The target was the CHM4C protein from Amniota.

Target sequence: MSKISRFFKGGGSAASKGRGGPSPQEALARLRETEEMLSKKQEYLETRIERELLLARQHGTKNKRAALQALKRKKRYEKQLSQIDGTLSTIEFQREALENSHTNTEVLKNMGYAAQAMKKVHENM

Starting nanobody, numbered sequentially along the chain: QVQLVETGGGLVQPGGSLRLSCTASGFTFSLRYMTWYRQAPGKQRELVAVISSDSSIINYTDSVRGRFTISRDNTKNMVYLQMNSLKPEDTAVYYCNVNRNTSWGQGTQVTVSS

Computed backbone of the complex, before any changes:
């Protein structure tokens, strides 16, 4: 289990009494891991989108069914790409806030709430 | 292949307004979030504002919230930044970009000085 999952799900339990969550350094490390993972997924999706477009063009009018299926897959990948864009933008704002270090506790709380809100929005799309 | 062209900067007095424009190409603009950044002399580039593909999600860095408004026109592949109540600390080169793109446009200089 990656540290990213624990970060986004929050500290949970009665930890709110004694320990409010990860240190700023731990939080930044978890954000960087999440960004790297999502960036790799986006890179994969971009490659697949390009490949599906090429397949659709290769099939063209010679095999309209195959071309349409390639375009359907491209559309599904594009939707996933857009959902990842939203998550990456949210993480970028959270990371910059943590780097400015005005109040580490408030930043860590907001990271948990923002991650849940973005996940909920993407799941309901 | 991604190309980003920023325009609309200039010299303005404190309290003034400017509207920046960004024309984007080389990717499917209507599917992507767009972000404005700025870089003051001697400082690292920082986030200013982000807008989702359909404009339903918008966020700002705290220092510009309430003064700047990001918007977009997907039919023209353009993103905008309306800047009101400008302050000297807003002086910077402003850039637009899209997630994961490491190529930057030339930017547009905004100078707020009396």
């Amino acid at each position: 289990m990656s540290k990213i999952s624990r970060f986004f799900k929050g500290g949970g339990s009665a930890a709110s009494k004694g320990r409010g969550g990860p240190s700023p350094q731990e939080a930044l490390a978890r954000l960087r891991e999440t960004e790297e993972m999502l960036s790799k997924k986006q890179e994969y999706l971009e490659t697949r989108i390009e490949r599906e477009l090429l397949l659709a063009r290769q099939h063209g009018t010679k095999n309209k069914r195959a071309a349409l299926q390639a375009l359907k897959r491209k559309k599904r990948y594009e939707k996933q790409l857009s959902q990842i864009d939203g998550t990456l933008s949210t993480i970028e704002f959270q990371r910059e806030a943590l780097e400015n270090s005005h109040t580490n506790t408030e930043v860590l709380k907001n990271m948990g709430y923002a991650a849940q809100a973005m996940k909920k929005v993407h799941e309901n799309m | 292949q991604v190309q980003l062209v920023e325009t609309g900067g200039g010299l303005v007095q404190p309290g003034g307004s400017l509207r920046l424009s960004c024309t984007a190409s080389g990717f499917t603009f209507s599917l992507r979030y767009m972000t404005w950044y700025r870089q003051a002399p001697g400082k690292q580039r920082e986030l200013v504002a982000v807008i989702s593909s359909d404009s339903s999600i918008i966020n700002y860095t705290d220092s510009v919230r309430g003064r700047f408004t990001i918007s977009r026109d997907n039919t023209k592949n353009m993103v905008y930044l309306q800047m009101n109540s400008l302050k000297p600390e807003d002086t910077a080169v402003y850039y637009c970009n899209v997630n994961r793109n490491t190529s930057w446009g030339q930017g547009t200089q905004v100078t707020v000085s009396s």

All structures, and every verdict on whether an edit strengthened, weakened or maintained binding, came from computation rather than measurement.

## Mutant 1: S53W and N99V

With S53W in CDR2 and N99V in CDR3, the nanobody ranked lower than the parent sequence, here the starting design. W53 gained a hydrogen bond to target S82, which serine had only grazed. However, N99 had hydrogen-bonded to target D85 and S89, whereas nonpolar V99 only rested against target L88. The lost polar contacts may have outweighed the gain.

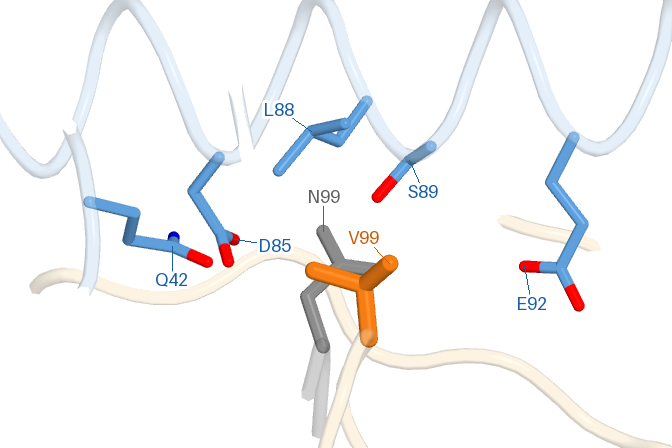
N99V beside target D85, L88 and S89, with the old side chain gray, the new one orange and target residues blue. In every panel, a dashed line is a polar contact in that particular model; only those that persist from model to model count as bonds in the text.

## Mutant 2: S53G, N59L and R100A

Together, S53G, N59L and R100A were predicted to be harmless, ranking about level with the parent sequence, which was retained. G53 made no lasting contact, and L59 in CDR2 lay against target F93 as asparagine had. A100 kept contact with target S39 but gave up arginine's salt bridge to target E46 and its packing on Q42 and E43. That salt bridge therefore seemed dispensable.

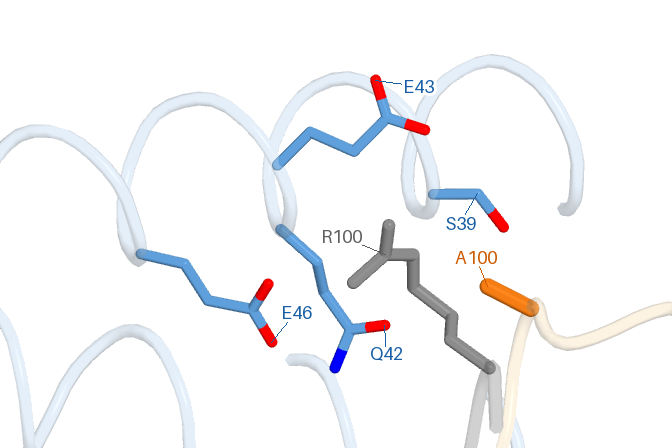
R100A near target S39, Q42, E43 and E46.

## Mutant 3: R32V, N99H and R100D

The combination of R32V, N99H and R100D was computed to be highly unfavorable. No reliable binding pose emerged. In the parent sequence, R32 of CDR1 formed salt bridges with target E46 and D85, and R100 also paired with target E46. Removing both positive charges and adding a negative one probably suited this acidic patch poorly.

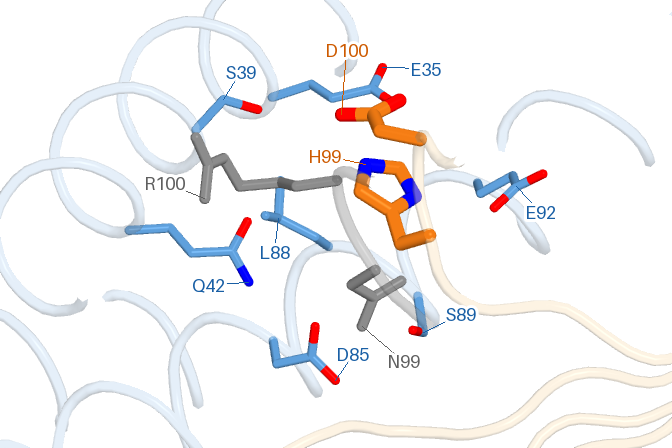
N99H and R100D near target S39, Q42 and D85.

## Mutant 4: N99R and R100K

Introducing N99R and R100K lowered the ranking. The model could not place this mutant with confidence, so its contacts offered no explanation. Extra positive charge was evidently not enough, even near acidic residues, and arginine may have fitted poorly where N99 had bonded to target D85 and S89.

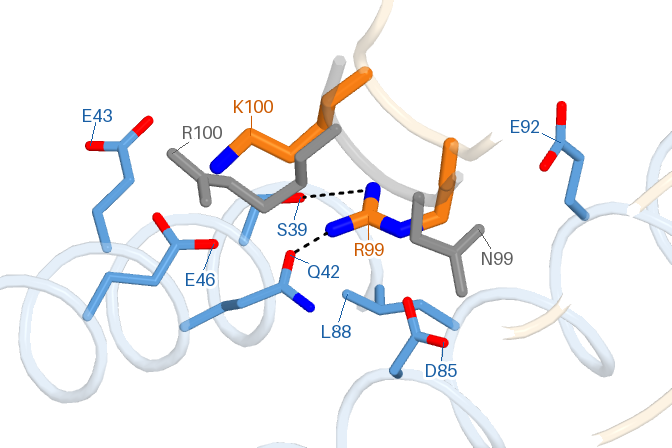
N99R and R100K near target E43, E46 and D85.

## Mutant 5: L31F, R32F and R100T

L31F, R32F and R100T were jointly predicted to be harmful. The pose shifted, and F31 in CDR1 met target K75 and K79 rather than E78. F32 still packed against target L81 and D85 but could not form salt bridges. T100 also gave up a salt bridge, though its backbone bonded to target D85. Binder Y33 and L47 lost backbone hydrogen bonds, so the disturbance spread beyond the edited sites.

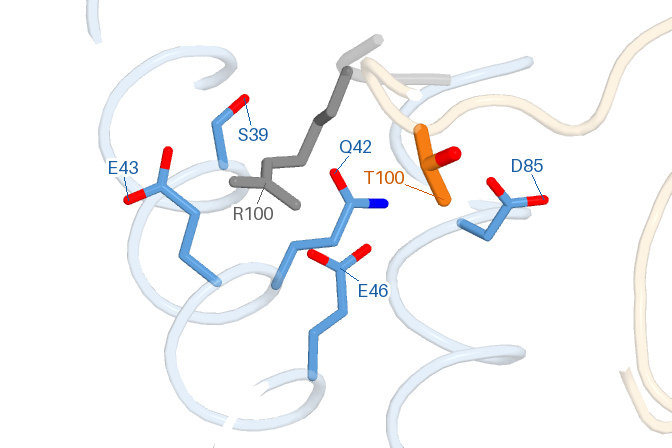
R100T near target Q42, E46 and D85.

## Mutant 6: L31I and N59V

The mutant carrying L31I and N59V ranked higher and became the parent sequence. I31 lay against target E78 as leucine had, though without the backbone hydrogen bond to target S82. V59 preserved the contact with target F93. Branched nonpolar side chains may have fitted these surfaces well, but the contacts did not explain the gain.

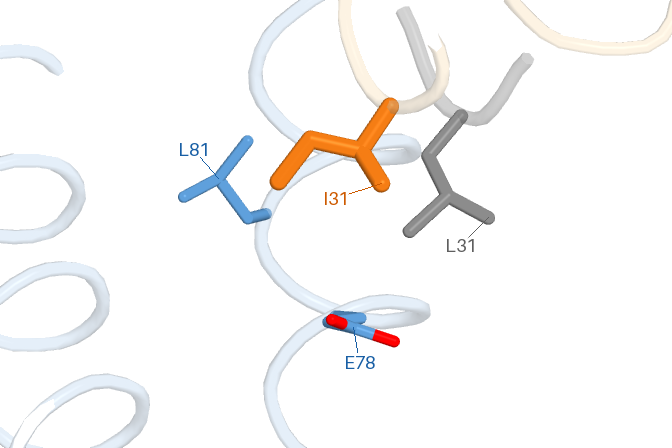
L31I beside target E78 and L81.

## Mutant 7: T28F, N99M and R100G

T28F, N99M and R100G were computed to be favorable as a set, and all were carried forward. T28 in CDR1 had made no stable contact, whereas F28 reached target I49 and E50. M99 traded asparagine's polar bonds for packing along target D85, L88 and S89, and its backbone bonded to target Q42. G100 gave up salt bridges to target E43 and E46 but made a backbone hydrogen bond to target S39. Added nonpolar contact and a closer backbone approach plausibly both contributed.

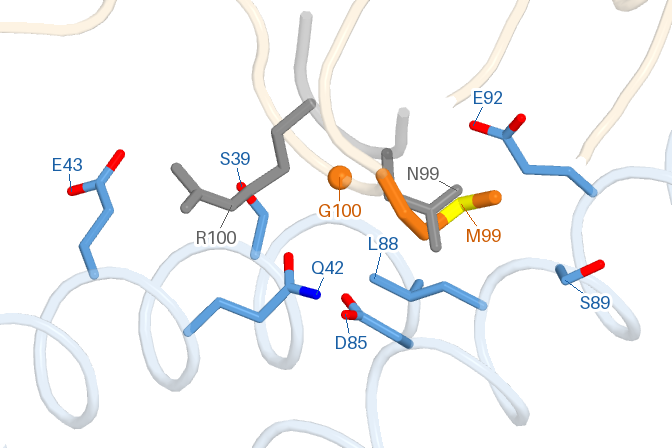
N99M and R100G near target S39, Q42, D85, L88 and S89.

## Mutant 8: F27L and G100A

Pairing F27L with G100A gave a lower rank than the new parent sequence. L27 in CDR1 gained packing on target E50, where phenylalanine had only brushed target E46. A100 lost the backbone bond to target S39, and binder M99 lost its own to target Q42. Alanine had seemed tolerable in place of arginine, but its methyl group may have hindered the approach that glycine allowed.

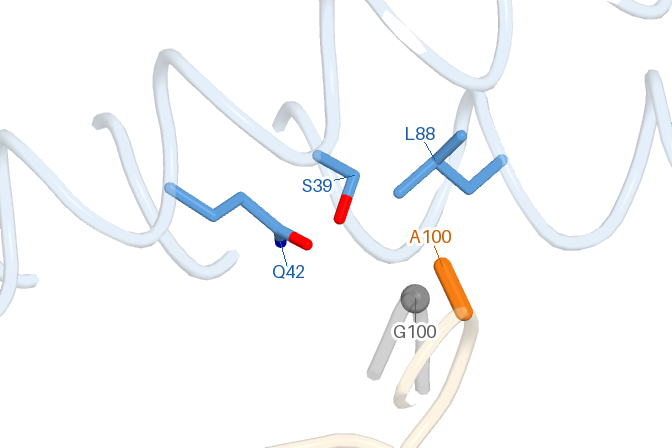
G100A near target S39, Q42 and L88.

## Mutant 9: Y33K and G100F

Y33K with G100F was predicted to be very harmful, and no dependable pose was found. Y33 in CDR1 had covered target D85, G86 and S89. Because glycine has no side chain, target G86 leaves a flat spot on the helix that suits a ring, probably better than it suits lysine. F100 also added bulk where the binder's backbone had approached target S39.

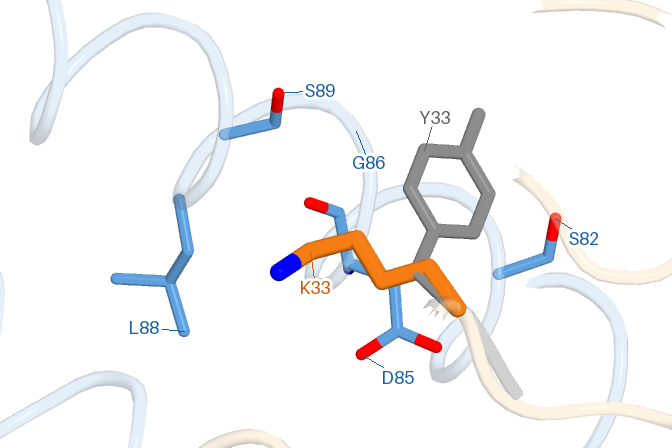
Y33K, laid onto the parent pose, near target D85, G86 and S89.

## Mutant 10: V59F, M99Y and G100Q

After V59F, M99Y and G100Q, the design ranked far lower. Its placement was too uncertain to assign contacts. All three edits enlarged residues that already touched the target, at F93, L88 and S39 respectively, so crowding was a possible cause.

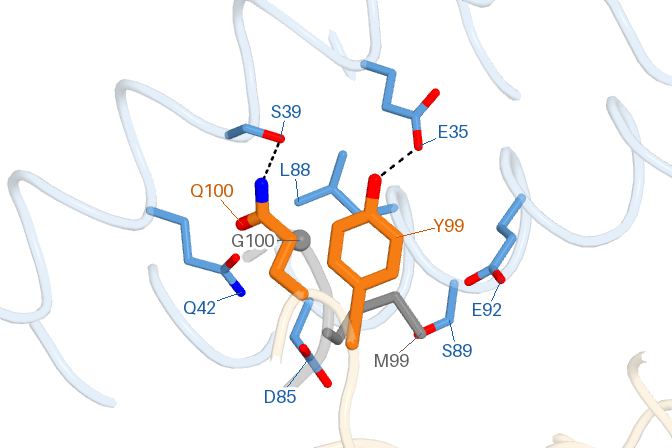
M99Y and G100Q near target S39, Q42, L88 and S89.

## Mutant 11: R32K, M99Y and T102Q

R32K, M99Y and T102Q were computed to be strongly unfavorable, again without a trustworthy pose. Lysine kept the charge at position 32 but lacked arginine's broad guanidinium group, which had linked target E46 and D85. T102 in CDR3 had only skimmed target S39. M99Y was shared with the previous mutant, casting suspicion on the rigid ring without isolating it.

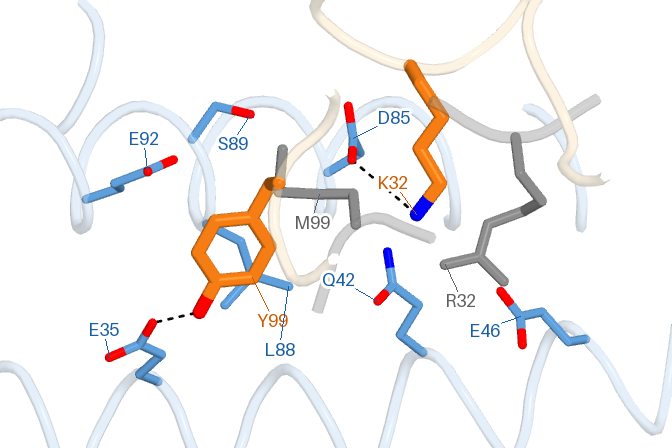
M99Y and R32K near target E46, D85 and L88.

## Mutant 12: F28T, I31L and M99I

Restoring two starting residues with F28T and I31L, alongside M99I, was predicted to be harmful. T28 gave up the packing on target I49 and E50. L31 and I99 touched the same target residues as their predecessors, although binder G100 lost its bond to target S39. The missing ring was the most visible cost, and branching at position 99 may also have disturbed the loop.

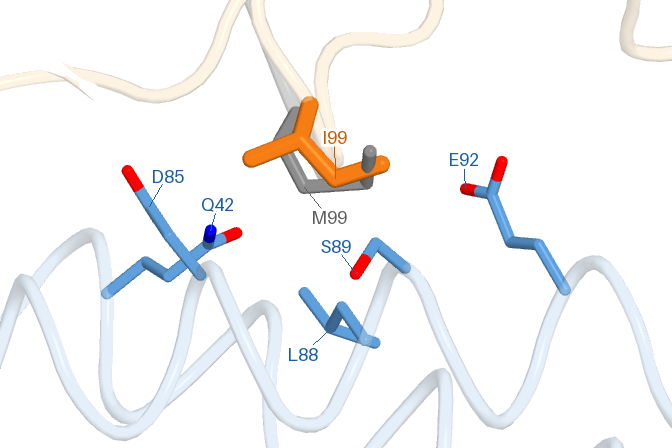
M99I beside target Q42, D85, L88 and S89.

## Mutant 13: R32E and T102V

The R32E and T102V mutant ranked much lower and could not be placed reliably. R32E put a negative charge where arginine had paired with target E46 and D85, likely turning attraction into repulsion. T102V altered only a marginal contact and seemed the less likely cause.

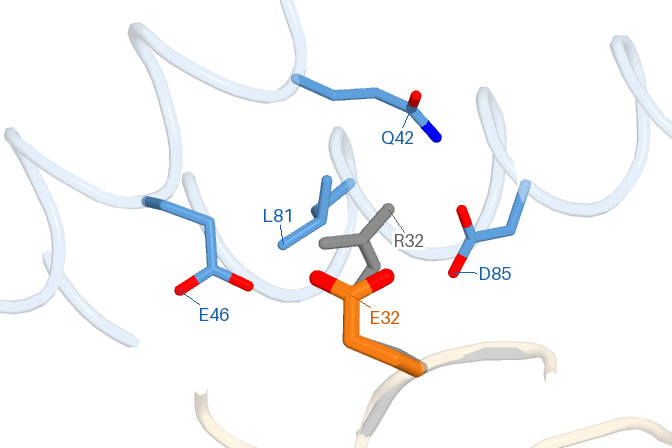
R32E, laid onto the parent pose, near target E46, L81 and D85.

## Mutant 14: F28S and I31L

Combining F28S and I31L was computed to be very unfavorable. S28 hydrogen-bonded to target E46 through both side chain and backbone, but abandoned target I49 and E50. L31 stayed on target E78, while binder M99 lost its bond to target Q42. Exposed hydrogen bonds compete with water, and these apparently did not make up for the lost ring, although I31L may have shared the blame.

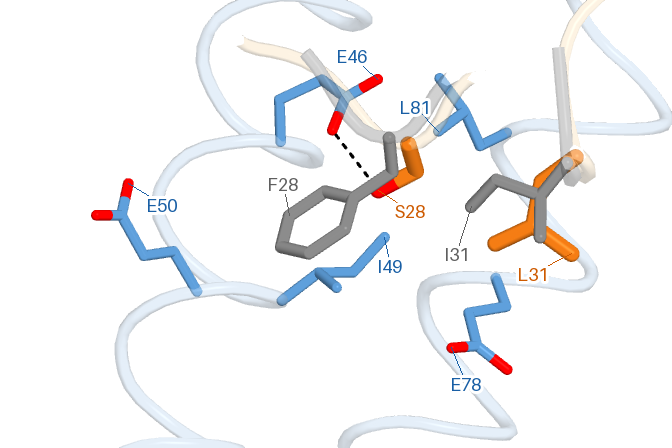
F28S and I31L near target E46, I49, E50 and E78.

## Mutant 15: V59N and N101G

V59N and N101G were predicted to be helpful, and this mutant became the parent sequence. The restored N59 lay against target F93 just as valine had, suggesting that the site did not demand a nonpolar residue. Position 101 in CDR3 made no lasting contact before or after, but binder M99 now also reached target E92. Glycine may have let the loop settle better, though the two edits were not separated.

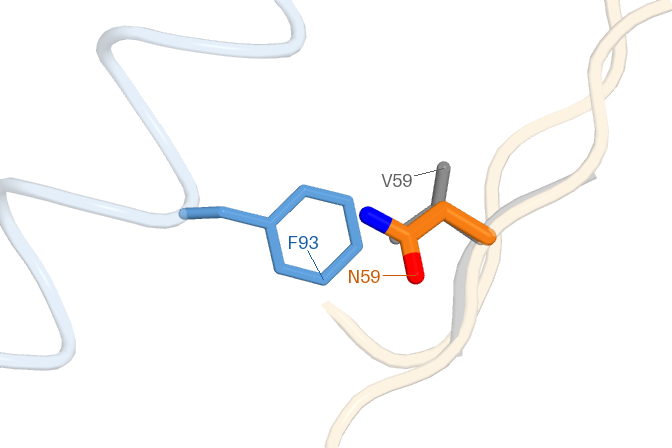
V59N beside target F93.

## Mutant 16: I31F and Y33R

I31F together with Y33R ranked far below the parent sequence. F31 added contact with target L81, and R33 formed a salt bridge to target E92 but no longer packed on D85 and G86. The pose moved, costing binder R32 its packing on target L81 and D85, and binder F28 a backbone bond to target E46. The new salt bridge apparently could not offset this rearrangement.

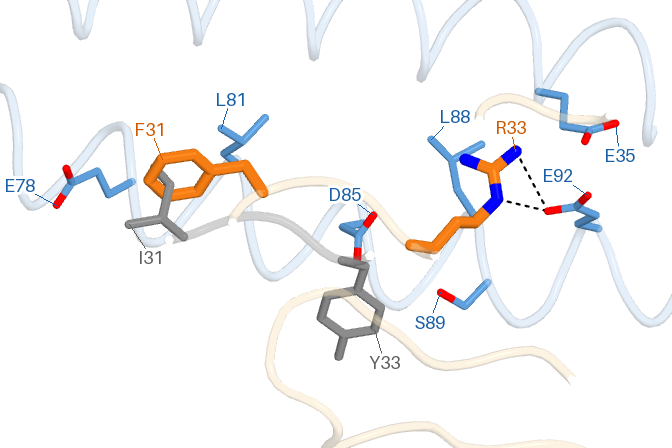
Y33R and I31F near target E78, L81, D85 and E92.

## Mutant 17: Y33I and N59F

The edits Y33I and N59F were computed to be markedly unfavorable, leaving no credible pose. Isoleucine was probably too short and branched to cover target G86 and S89 as tyrosine had. F59 might in principle have stacked on target F93, but neither mutant containing it showed such a benefit.

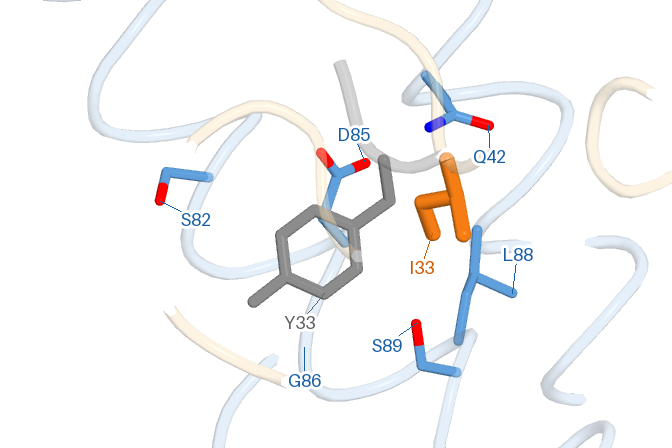
Y33I near target D85, G86 and S89.

## Mutant 18: F28Y and Y33L

With F28Y and Y33L, the ranking fell sharply. Y28 kept contact with target I49 but lost phenylalanine's contacts with target E46 and E50, perhaps because the hydroxyl displaced the ring. L33 held on to target D85 but not G86 or S89, again suggesting that nonpolar character alone could not replace Y33.

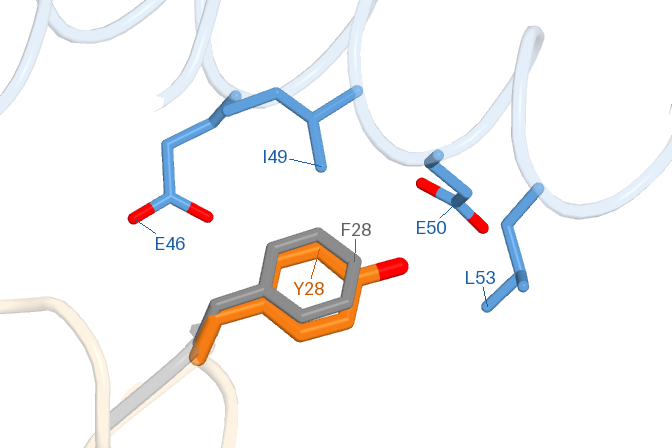
F28Y near target E46, I49 and E50.

## Mutant 19: F28Y, V50P and G100N

F28Y, V50P and G100N were predicted to be severely harmful. Y28 again touched only target I49. P50 in CDR2 kept target F93 but lost S89, and proline may have strained its strand. N100 hydrogen-bonded to target S39 and Q42 and touched L88, but these contacts replaced glycine's backbone bond and did not rescue the mutant.

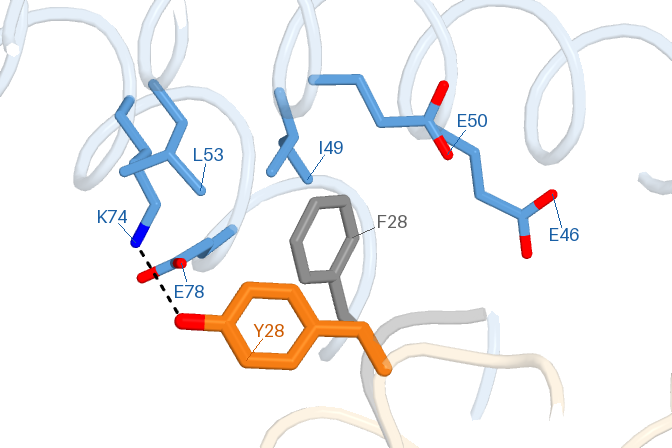
F28Y near target E46, I49, E50 and L53.

## What the predictions favored

The best design was mutant 15, which carried T28F, L31I, N99M, R100G and N101G. It ranked far higher than the starting nanobody, with a confidently predicted interface.

Final sequence: QVQLVETGGGLVQPGGSLRLSCTASGFFFSIRYMTWYRQAPGKQRELVAVISSDSSIINYTDSVRGRFTISRDNTKNMVYLQMNSLKPEDTAVYYCNVMGGTSWGQGTQVTVSS

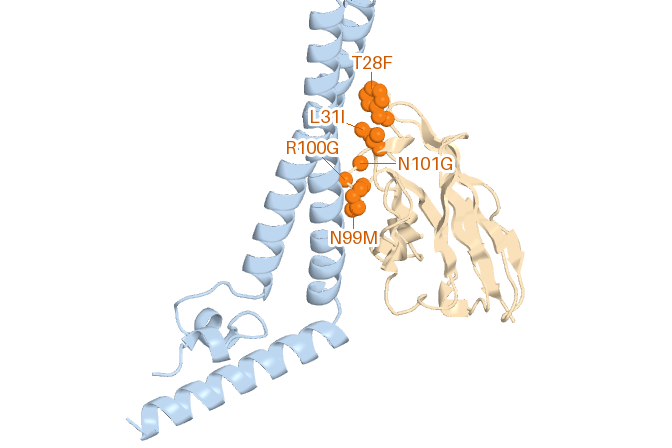
The final complex, with the target pale blue, the binder pale orange and side chains that differ from the start as orange spheres.

Because edits always came in groups, preferences at single positions remained inferences. In CDR1, the predictions favored phenylalanine at 28 against target E46, I49 and E50, and isoleucine at 31 against target E78. They also favored arginine at 32 between target E46 and D85, and tyrosine at 33 over target D85, G86 and S89. In CDR3, they favored flexible, unbranched methionine at 99 along target D85, L88, S89 and E92, followed by glycines at 100 and 101, with the backbone of 99 and 100 bonding to target Q42 and S39.

Binder V50 and N59 covered target F93, while framework Y37 and L47, never edited, engaged target E92, F93 and E96. The predictions argued against replacing binder F28, R32 or Y33, putting rings at 31, 59 or 99, or adding bulk at 100. Although this face of the target was acidic, they favored one well-placed arginine amid close packing over additional positive charge.